# Shaping an antibody interface with nitrogen regulatory protein P-II

The target is nitrogen regulatory protein P-II.

Target sequence: MKSVFIVFNQAHTEKVEYMLDYMEIKGFTQWIGVYGRGSQTGVPHMGTHTWPEQNNAILTMVENEKVNKLLENIQKIDAVNKDVGIRAFVWNIEQTV

Starting antibody Fv, with heavy (HC) and light (LC) chains each numbered sequentially: VH: QVQLQESGPGLVKPSETLSLTCTVSGFSISKSFWHWVRQAPGKGLEWLGVIPPVIGPDYNTPFTSRLTISVDTSKNQFSLKLSSVTAADTAVYYCARAKQSYLLHWGQGTLVTVSS VL: EIVLTQSPDFQSVTPKEKVTITCRASQSVSSDLHWYQQKPDQSPKLLIKHASTLVSGIPSRFSGSGSGTDFTLTINSLEAEDAATYYCQQSYKDPYTFGQGTKLEIK

Modelled complex:
């Protein structure tokens, strides 16, 4: 099992949830409306009058066999709209309860 | 009520492109997972691929060089093109709507024969 | 790819009897295994999703069990209309694969 952390512009929410459902990745925790400063060239996502868009984040545990496909699908989502970001990070799980 | 209907030529010559369209009614094509599955006469079911409209298609490995699955949201249709066909591609072709990863709604199927 | 092997390939059965069909996966598919019924000249019809969940509108005489590599479809009191070919399908890993099918006929 691997831990996968996905941070994405809220405009991607439906796509990300759809992808997880499609891949049978059933359990996750989602933070809605987080602030962040994404890329070196990106506009800050602060939820303000000037920058109205915000990020969400999802943490999930994924079987090793599904990790590469998940990252591939995330790259496909990212390629659809270069103006809004999505990033994913993968860690090994040392212990869990 | 969700309904799927396959359409296209029933006869295709060897080396040409098999082209099928699935027309969806009772459901928006942009909001589901759409699959193609085929069944050679007297044989079992073979998964060809899926198109989630926003993410783009995934294909069964043997078909990646020959198969194209695409969506036309304005017509509420999705389609299959299989290039360089041979007699081995003779089959009944089904379109299907998935929920998650199981195939819940199926078209009635259309036989495509590859013959000179 | 994940191979699904069904047993038996064919079975002739008497109405009202209990029928058991097995599906064995070449590696674990967790509970991402589904069962379909296909009558002659018809499209497949989903019966059981996620190994054991009965689909709405399917008669309660159908049930499914198993996880990992070994799965079973059971028809507790066979009806004449249940004569068909039955397929298991895994969706755990691409490509999706189907078992070779089990044909049930009525004696």
């Amino acid at each position: 099992m691997k831990s996968v952390f996905i941070v994405f512009n809220q405009a991607h929410t439906e796509k990300v949830e759809y992808m997880l459902d499609y891949m049978e990745i059933k359990g996750f925790t989602q933070w809605i409306g987080v602030y962040g400063r994404g890329s070196q060239t990106g506009v800050p996502h602060m939820g303000t009058h000037t920058w109205p868009e915000q990020n969400n984040a999802i943490l999930t545990m994924v079987e090793n066999e599904k990790v590469n496909k998940l990252l591939e699908n995330i790259q496909k989502i990212d390629a659809v709209n270069k103006d809004v970001g999505i990033r994913a990070f993968v860690w090994n799980i040392e212990q869990t309860v | 009520q969700v309904q799927l209907q396959e359409s296209g030529p029933g006869l295709v010559k060897p080396s040409e492109t098999l082209s099928l369209t699935c027309t969806v009614s009772g459901f928006s094509i942009s909001k589901s997972f759409w699959h193609w599955v085929r069944q050679a006469p007297g044989k079992g079911l073979e998964w060809l691929g899926v198109i989630p409209p926003v993410i783009g298609p995934d294909y069964n490995t043997p078909f990646t060089s020959r198969l194209t699955i695409s969506v036309d949201t304005s017509k509420n249709q999705f389609s299959l093109k299989l290039s360089s066909v041979t007699a081995a591609d003779t089959a009944v072709y089904y379109c299907a709507r998935a929920k998650q990863s199981y195939l819940l709604h199926w078209g009635q199927g259309t036989l495509v024969t590859v013959s000179s | 790819e994940i191979v699904l092997t069904q047993s038996p390939d064919f079975q002739s059965v008497t109405p009202k009897e209990k029928v058991t069909i097995t599906c064995r996966a070449s590696q674990s598919v967790s509970s991402d295994l589904h069962w379909y019924q296909q009558k002659p000249d018809q499209s497949p019809k989903l019966l059981i999703k996620h190994a054991s969940t009965l689909v709405s509108g399917i008669p309660s005489r159908f049930s499914g069990s198993g996880s990992g590599t070994d799965f079973t479809l059971t028809i507790n009191s066979l009806e004449a209309e249940d004569a068909a070919t039955y397929y298991c399908q895994q969706s755990y890993k691409d490509p999706y694969t189907f078992g070779q099918g089990t044909k049930l006929e009525i004696k």

All structures and outcomes here are computed predictions about the binding interface, not measurements.

## The heavy-chain loops

Does HC Gln100Leu strengthen the binder's hold on the target?

Result: No, predicted binding gets weaker, and the starting design remains the incumbent, the best so far. In CDR-H3, glutamine grazes target Asp21, Tyr22 and Glu24. Leucine may suit this acidic patch less well, but the variant has no reliable pose to confirm it.

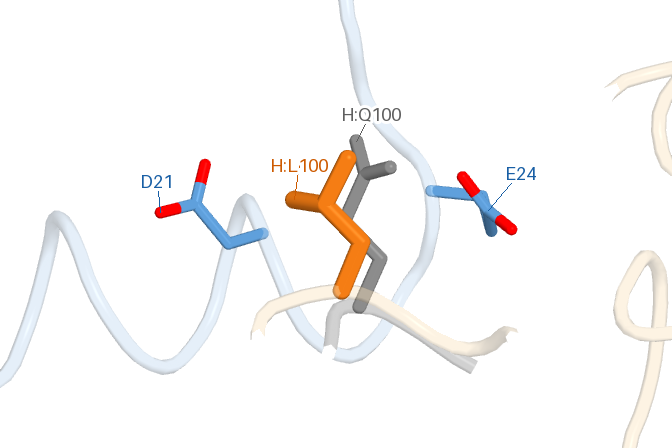
HC Gln100Leu near target Asp21 and Glu24, with the old side chain gray, the new one orange and target residues blue. Here and below, any dashes link polar atoms that lie close in one sampled model; the text counts only contacts that most of the models share.

What is the effect of HC Phe33Lys on binding?

Result: Negative, the prediction says. This CDR-H1 phenylalanine rests against target Tyr18 and Tyr22, whereas the lysine variant cannot be placed with confidence. A flexible, charged chain is probably a poor substitute for a ring beside two tyrosines.

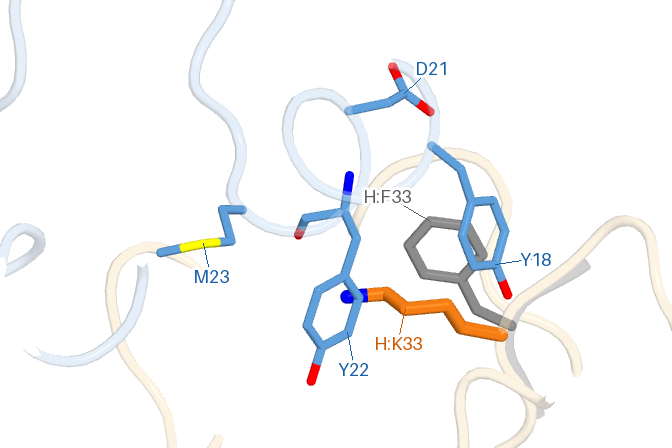
HC Phe33Lys laid onto the incumbent's pose, with target Tyr18, Asp21, Tyr22 and Met23.

Is HC Pro57Asp a gain-of-affinity substitution?

Result: No, it reduces predicted affinity. The backbone of this CDR-H2 proline hydrogen-bonds to target Lys76. With aspartate, no dependable pose emerges, perhaps because the loop relies on proline's rigidity.

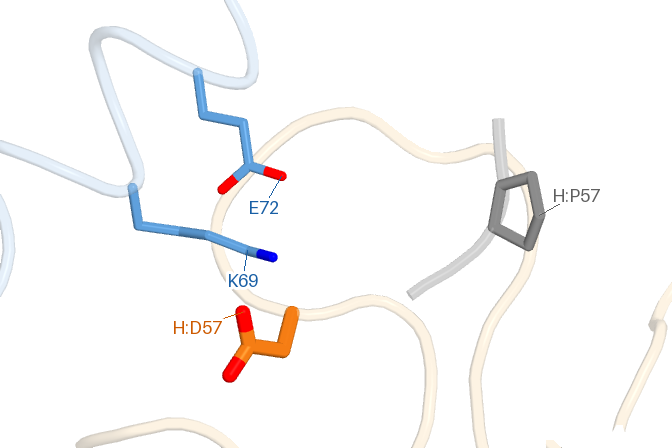
HC Pro57Asp laid onto the incumbent's pose, with target Lys69 and Glu72.

How does HC Ile55Gln + HC Ser101Lys alter engagement with the target?

Result: It weakens modelled engagement. HC Ile55 nestles among target Met19, Asn73, Lys76 and Ile77, while HC Ser101 hydrogen-bonds to target Glu24. The variant's placement is uncertain, and either lost hydrophobic packing or lysine's extra length could be responsible.

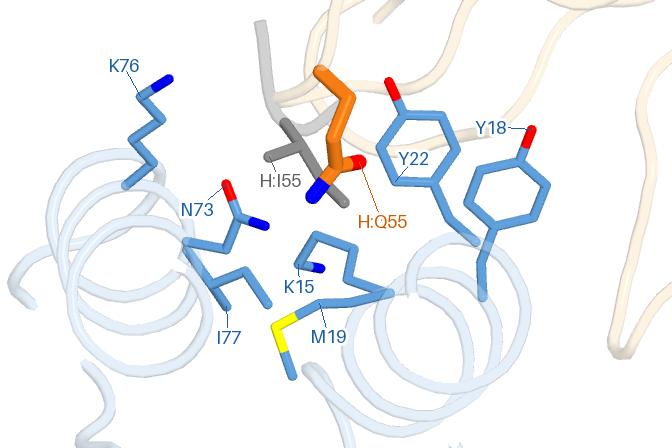
HC Ile55Gln amid target Lys15, Tyr18, Met19, Tyr22, Asn73, Lys76 and Ile77.

A colleague thinks HC Ser32Gly + HC Gln100Gly binds more poorly than the incumbent. Do you agree?

Result: It is predicted to bind more strongly, and both changes carry forward. HC Ser32 has no steady contact, but glycine there makes a backbone hydrogen bond to target Tyr18. HC Gly100, like glutamine, only brushes target Asp21, Tyr22 and Glu24. Elsewhere, packing grows at target Tyr18, Tyr22 and Glu65, while some contacts with Glu24 disappear. Removing side chains may let the loops settle differently, though neither change can take sole credit.

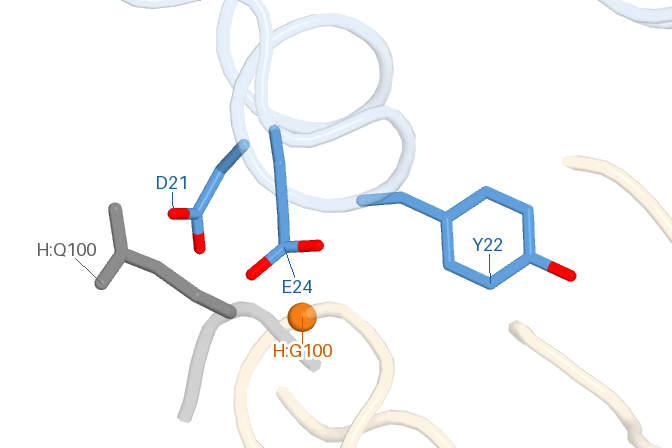
HC Gln100Gly beside target Asp21, Tyr22 and Glu24.

If the binder carries HC Pro53Ser, does binding get stronger?

Result: No, it is predicted to weaken greatly. This CDR-H2 proline hardly reaches target Tyr18, yet serine leaves the complex without a trustworthy pose. So faint a contact cannot explain the loss, which suggests a role in shaping the loop.

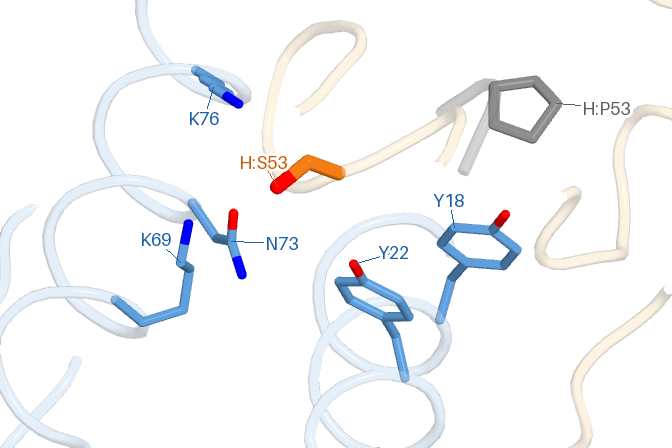
HC Pro53Ser laid onto the incumbent's pose, with target Tyr18, Tyr22, Lys69, Asn73 and Lys76.

Does HC Phe33Tyr + HC Pro53Phe tighten the binder's grip?

Result: No, computed binding gets weaker. HC Tyr33 keeps the packing against target Tyr18 and Tyr22 and trades packing against Asp21 for a hydrogen bond. HC Phe53 turns a faint contact with target Tyr18 into a backbone hydrogen bond. These contacts do not explain the decline; losing the proline or burying a hydroxyl might.

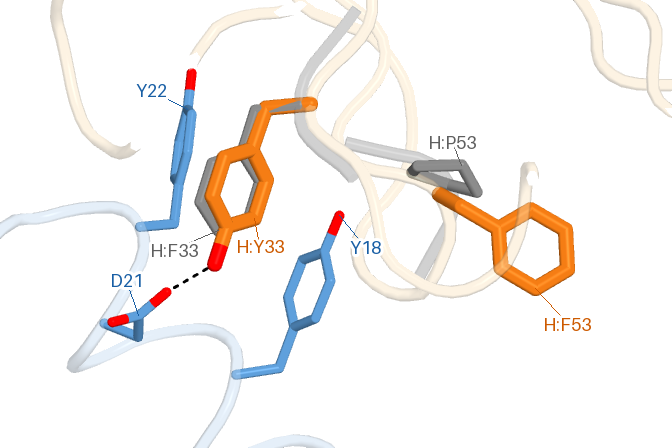
HC Phe33Tyr + HC Pro53Phe with target Tyr18, Asp21 and Tyr22.

## CDR-L3 and target Glu65

What is the effect of LC Lys93Leu on binding?

Result: Positive, by prediction, and this variant becomes the incumbent. Lysine makes no lasting contact, whereas leucine lies against target Glu65, plausibly along the nonpolar stem of its side chain. That packing seems to outweigh a lost hydrogen bond between LC Tyr92 and target Glu63.

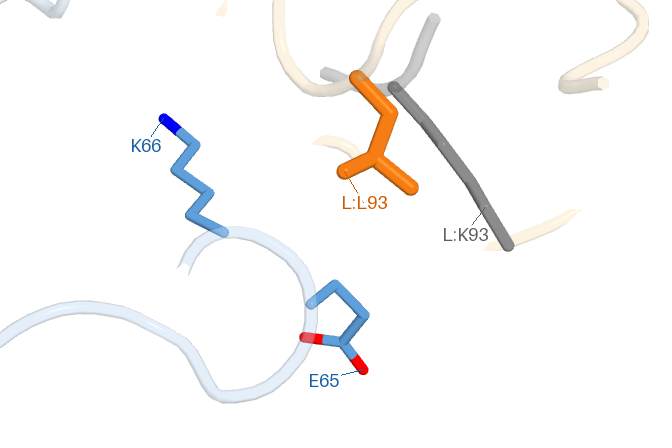
LC Lys93Leu beside target Glu65 and Lys66.

## Along the target's Lys15 to Glu24 stretch

Is HC Phe33Leu a gain-of-affinity substitution?

Result: No, expected affinity falls. Phenylalanine spans target Tyr18, Asp21 and Tyr22, but leucine retains only Tyr22. Hydrophobicity alone appears insufficient here, and the breadth of the ring probably matters.

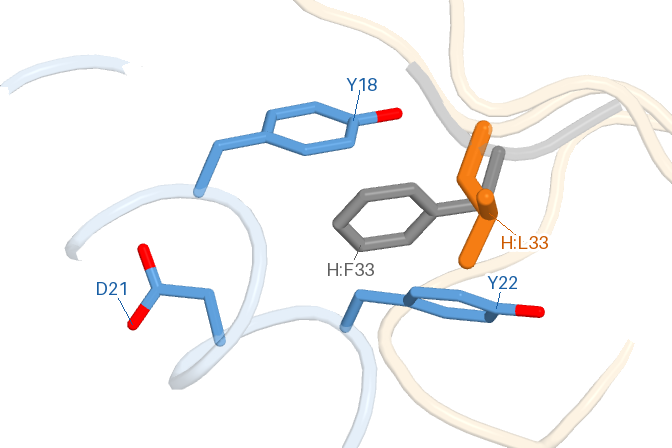
HC Phe33Leu with target Tyr18, Asp21 and Tyr22.

How does HC Pro52Asp alter engagement with the target?

Result: It strengthens predicted engagement, and the change joins the incumbent. In CDR-H2, proline leans on target Tyr18 and Tyr22, while aspartate instead forms a salt bridge with target Lys15. The pose shifts: HC Lys31 pairs with target Glu14 and touches Tyr18, and HC Phe33 reaches target Met19. The new charge pairs likely more than repay the losses, which include the HC Gly32 hydrogen bond to target Tyr18.

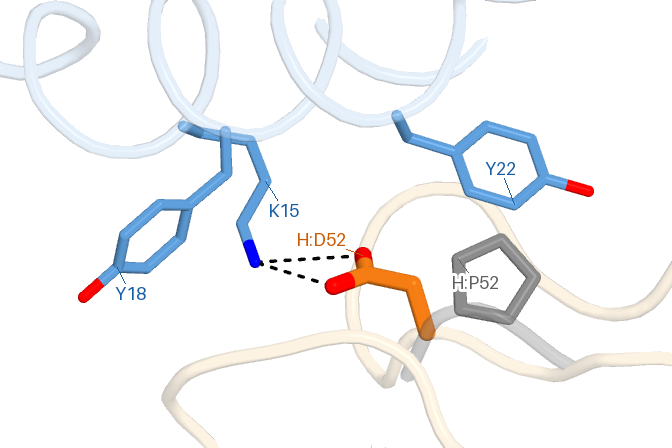
HC Pro52Asp with target Lys15, Tyr18 and Tyr22.

Your colleague expects HC Ser101Asp to bind more poorly than the incumbent. Does it?

Result: Yes, predicted binding is far weaker. Serine sits against target Glu24 and hydrogen-bonds to it. Aspartate keeps no stable contact, and the binder adopts a different pose. Repulsion between the two carboxylates is a likely cause.

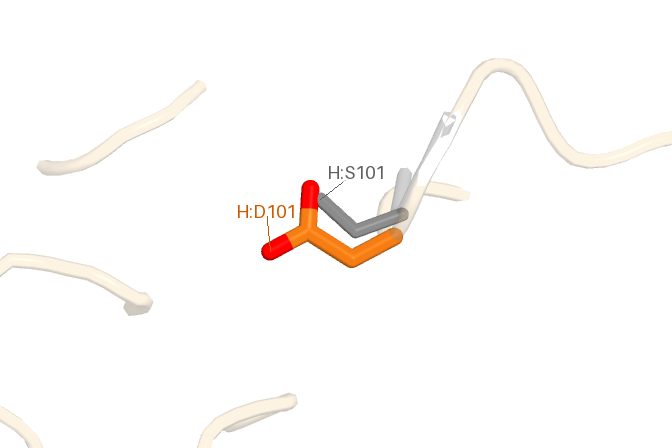
HC Ser101Asp with the old binder laid onto the new pose and no target residue close enough to draw.

If the binder carries HC Val54Ile + LC Val55His, does binding get stronger?

Result: No, modelled binding stays about the same, so the incumbent stands. Isoleucine meets target Lys15, Ile77 and Val80 just as valine does, finding no new partner for its extra carbon. LC position 55, in CDR-L2, has no steady contact with either side chain.

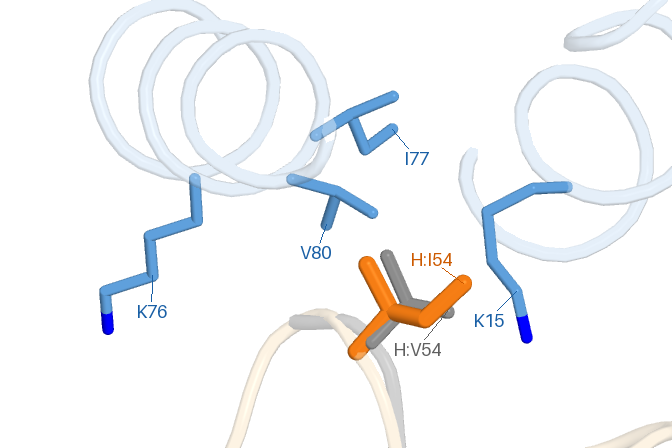
HC Val54Ile with target Lys15, Lys76, Ile77 and Val80.

Does HC Asp52Gln strengthen the binder's hold?

Result: No, predicted binding gets much weaker. The salt bridge to target Lys15 vanishes, and neutral glutamine merely skims Tyr18. HC Phe33 also loses target Met19, while HC Val54 and HC Ile55 lose target Ile77. The charge pair seems to hold the surrounding packing in place.

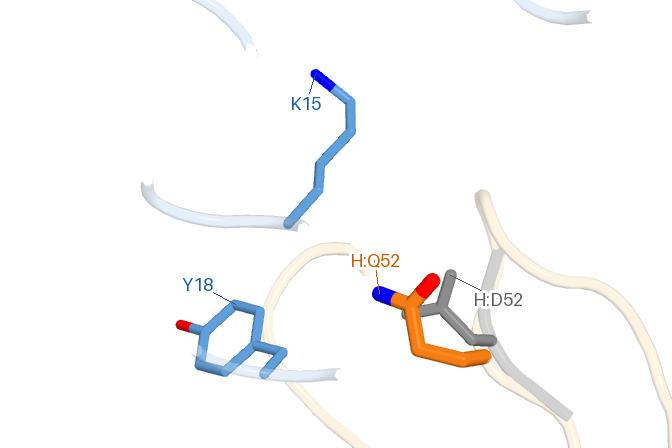
HC Asp52Gln beside target Lys15 and Tyr18.

## The target's Glu65 to Lys76 face

What does HC Pro57Asp do to binding in the present incumbent?

Result: Negative, according to the prediction. Proline now only grazes target Lys76, and aspartate finds no steady partner. A loss in both backgrounds fits a structural role for this proline.

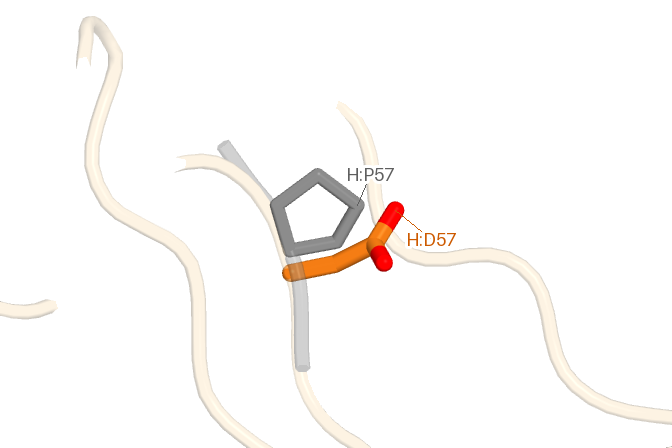
HC Pro57Asp, with no target residue near enough to draw.

Is HC Pro57Ala + LC Leu93Asp a gain-of-affinity pair?

Result: No, computed affinity drops. Alanine gives up the faint contact with target Lys76, and aspartate loses leucine's packing against target Glu65 and Lys66. Neighbouring LC Tyr92 also sheds contacts with those two residues, and HC Ile55 loses target Ile77. An acid beside target Glu65 may be unfavorable, but its effect cannot be separated from the loss of proline.

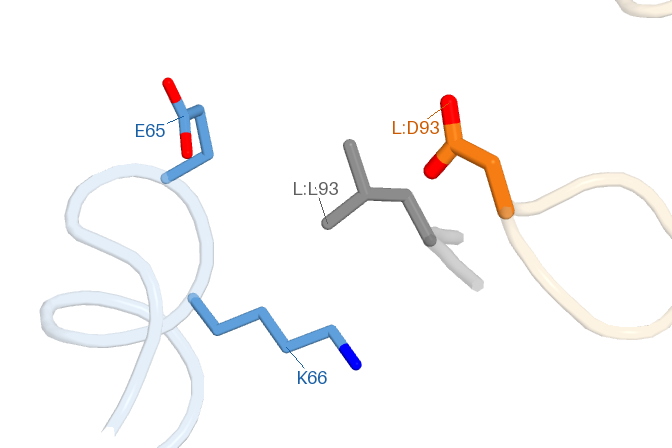
LC Leu93Asp beside target Glu65 and Lys66.

## Around target Lys15, Tyr18 and Asp21

How does HC Gly32Ser + HC Gly100Leu alter engagement with the target?

Result: It weakens predicted engagement. Where the glycines make only glancing contacts, serine hydrogen-bonds to target Tyr18 and leucine presses against target Asp21. HC His35 gains packing with target Tyr22, but LC Asp94 loses its packing there and LC Tyr96 loses a hydrogen bond to that residue's backbone. Added heavy-chain bulk may therefore disturb the light chain's fit.

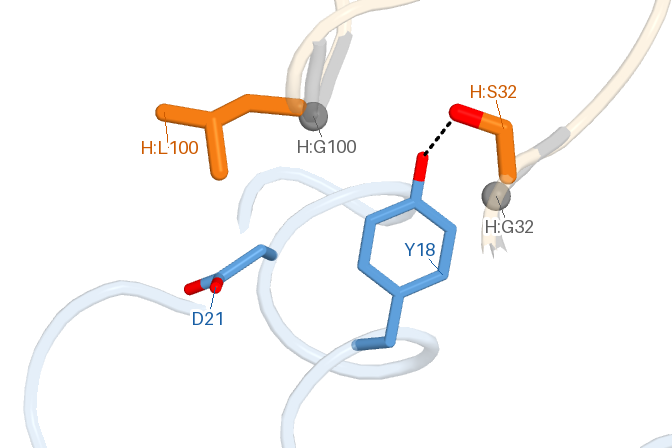
HC Gly32Ser + HC Gly100Leu with target Tyr18 and Asp21.

If the binder carries HC Val54Asp, does binding get stronger?

Result: No, it is expected to stay about the same, and the change is not kept. Aspartate preserves valine's contacts with target Lys15 and Val80 and adds a salt bridge to Lys15, but it loses Ile77. The electrostatic gain and hydrophobic loss plausibly cancel.

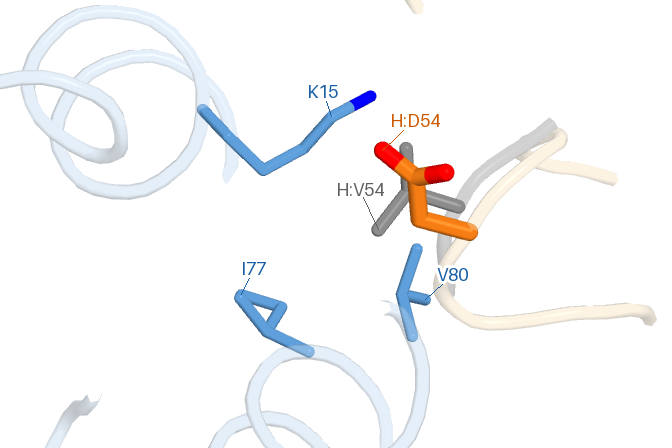
HC Val54Asp with target Lys15, Ile77 and Val80.

## The whole interface

The best design carries HC Ser32Gly + HC Pro52Asp + HC Gln100Gly + LC Lys93Leu. It is predicted to bind far better than the starting design, and its interface is modelled with confidence.

Final sequence: VH: QVQLQESGPGLVKPSETLSLTCTVSGFSISKGFWHWVRQAPGKGLEWLGVIDPVIGPDYNTPFTSRLTISVDTSKNQFSLKLSSVTAADTAVYYCARAKGSYLLHWGQGTLVTVSS VL: EIVLTQSPDFQSVTPKEKVTITCRASQSVSSDLHWYQQKPDQSPKLLIKHASTLVSGIPSRFSGSGSGTDFTLTINSLEAEDAATYYCQQSYLDPYTFGQGTKLEIK

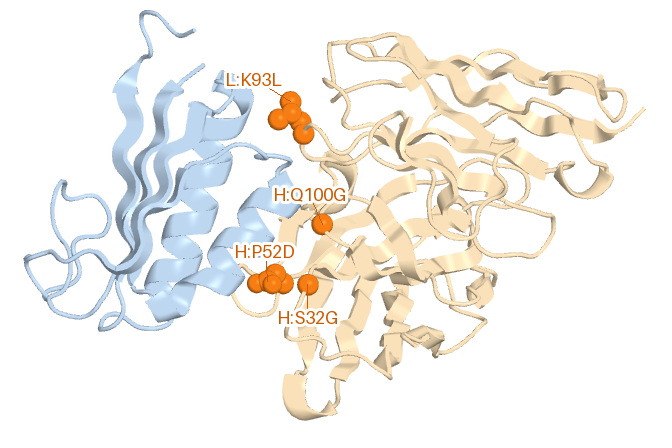
The final complex, with the target pale blue, the binder pale orange and side chains that differ from the start as orange spheres.

The predictions favor an aromatic and hydrophobic core flanked by matched charges. The ring of HC Phe33 covers target Tyr18, Met19 and Tyr22, with HC Val50, LC Asp94 and LC Tyr96 also gathered around that last tyrosine. Nonpolar HC Ile55 fits against target Met19, Asn73 and Ile77. The best-supported charge pair joins HC Asp52 to target Lys15. Salt bridges from HC Lys31, HC Asp58 and LC Asp32 to target Glu14, Lys69 and Lys26, respectively, appear in the model but are untested by any variant.

At target Glu24, the predictions favor a small, neutral hydrogen-bond donor, HC Ser101, joined by LC His50 and LC Ser91. At target Glu65 and Lys66, they favor packing from LC Leu93 alongside LC Tyr92. They also prefer glycines at HC 32 and 100, taken as a pair, and prolines at HC 53 and 57, while HC 54 accepts valine, isoleucine or aspartate about equally.

The changes to avoid, on these predictions, are removing the ring at HC 33, neutralizing HC 52, placing an acid at HC 101 or leucine at HC 100, and replacing the prolines at HC 53 and 57.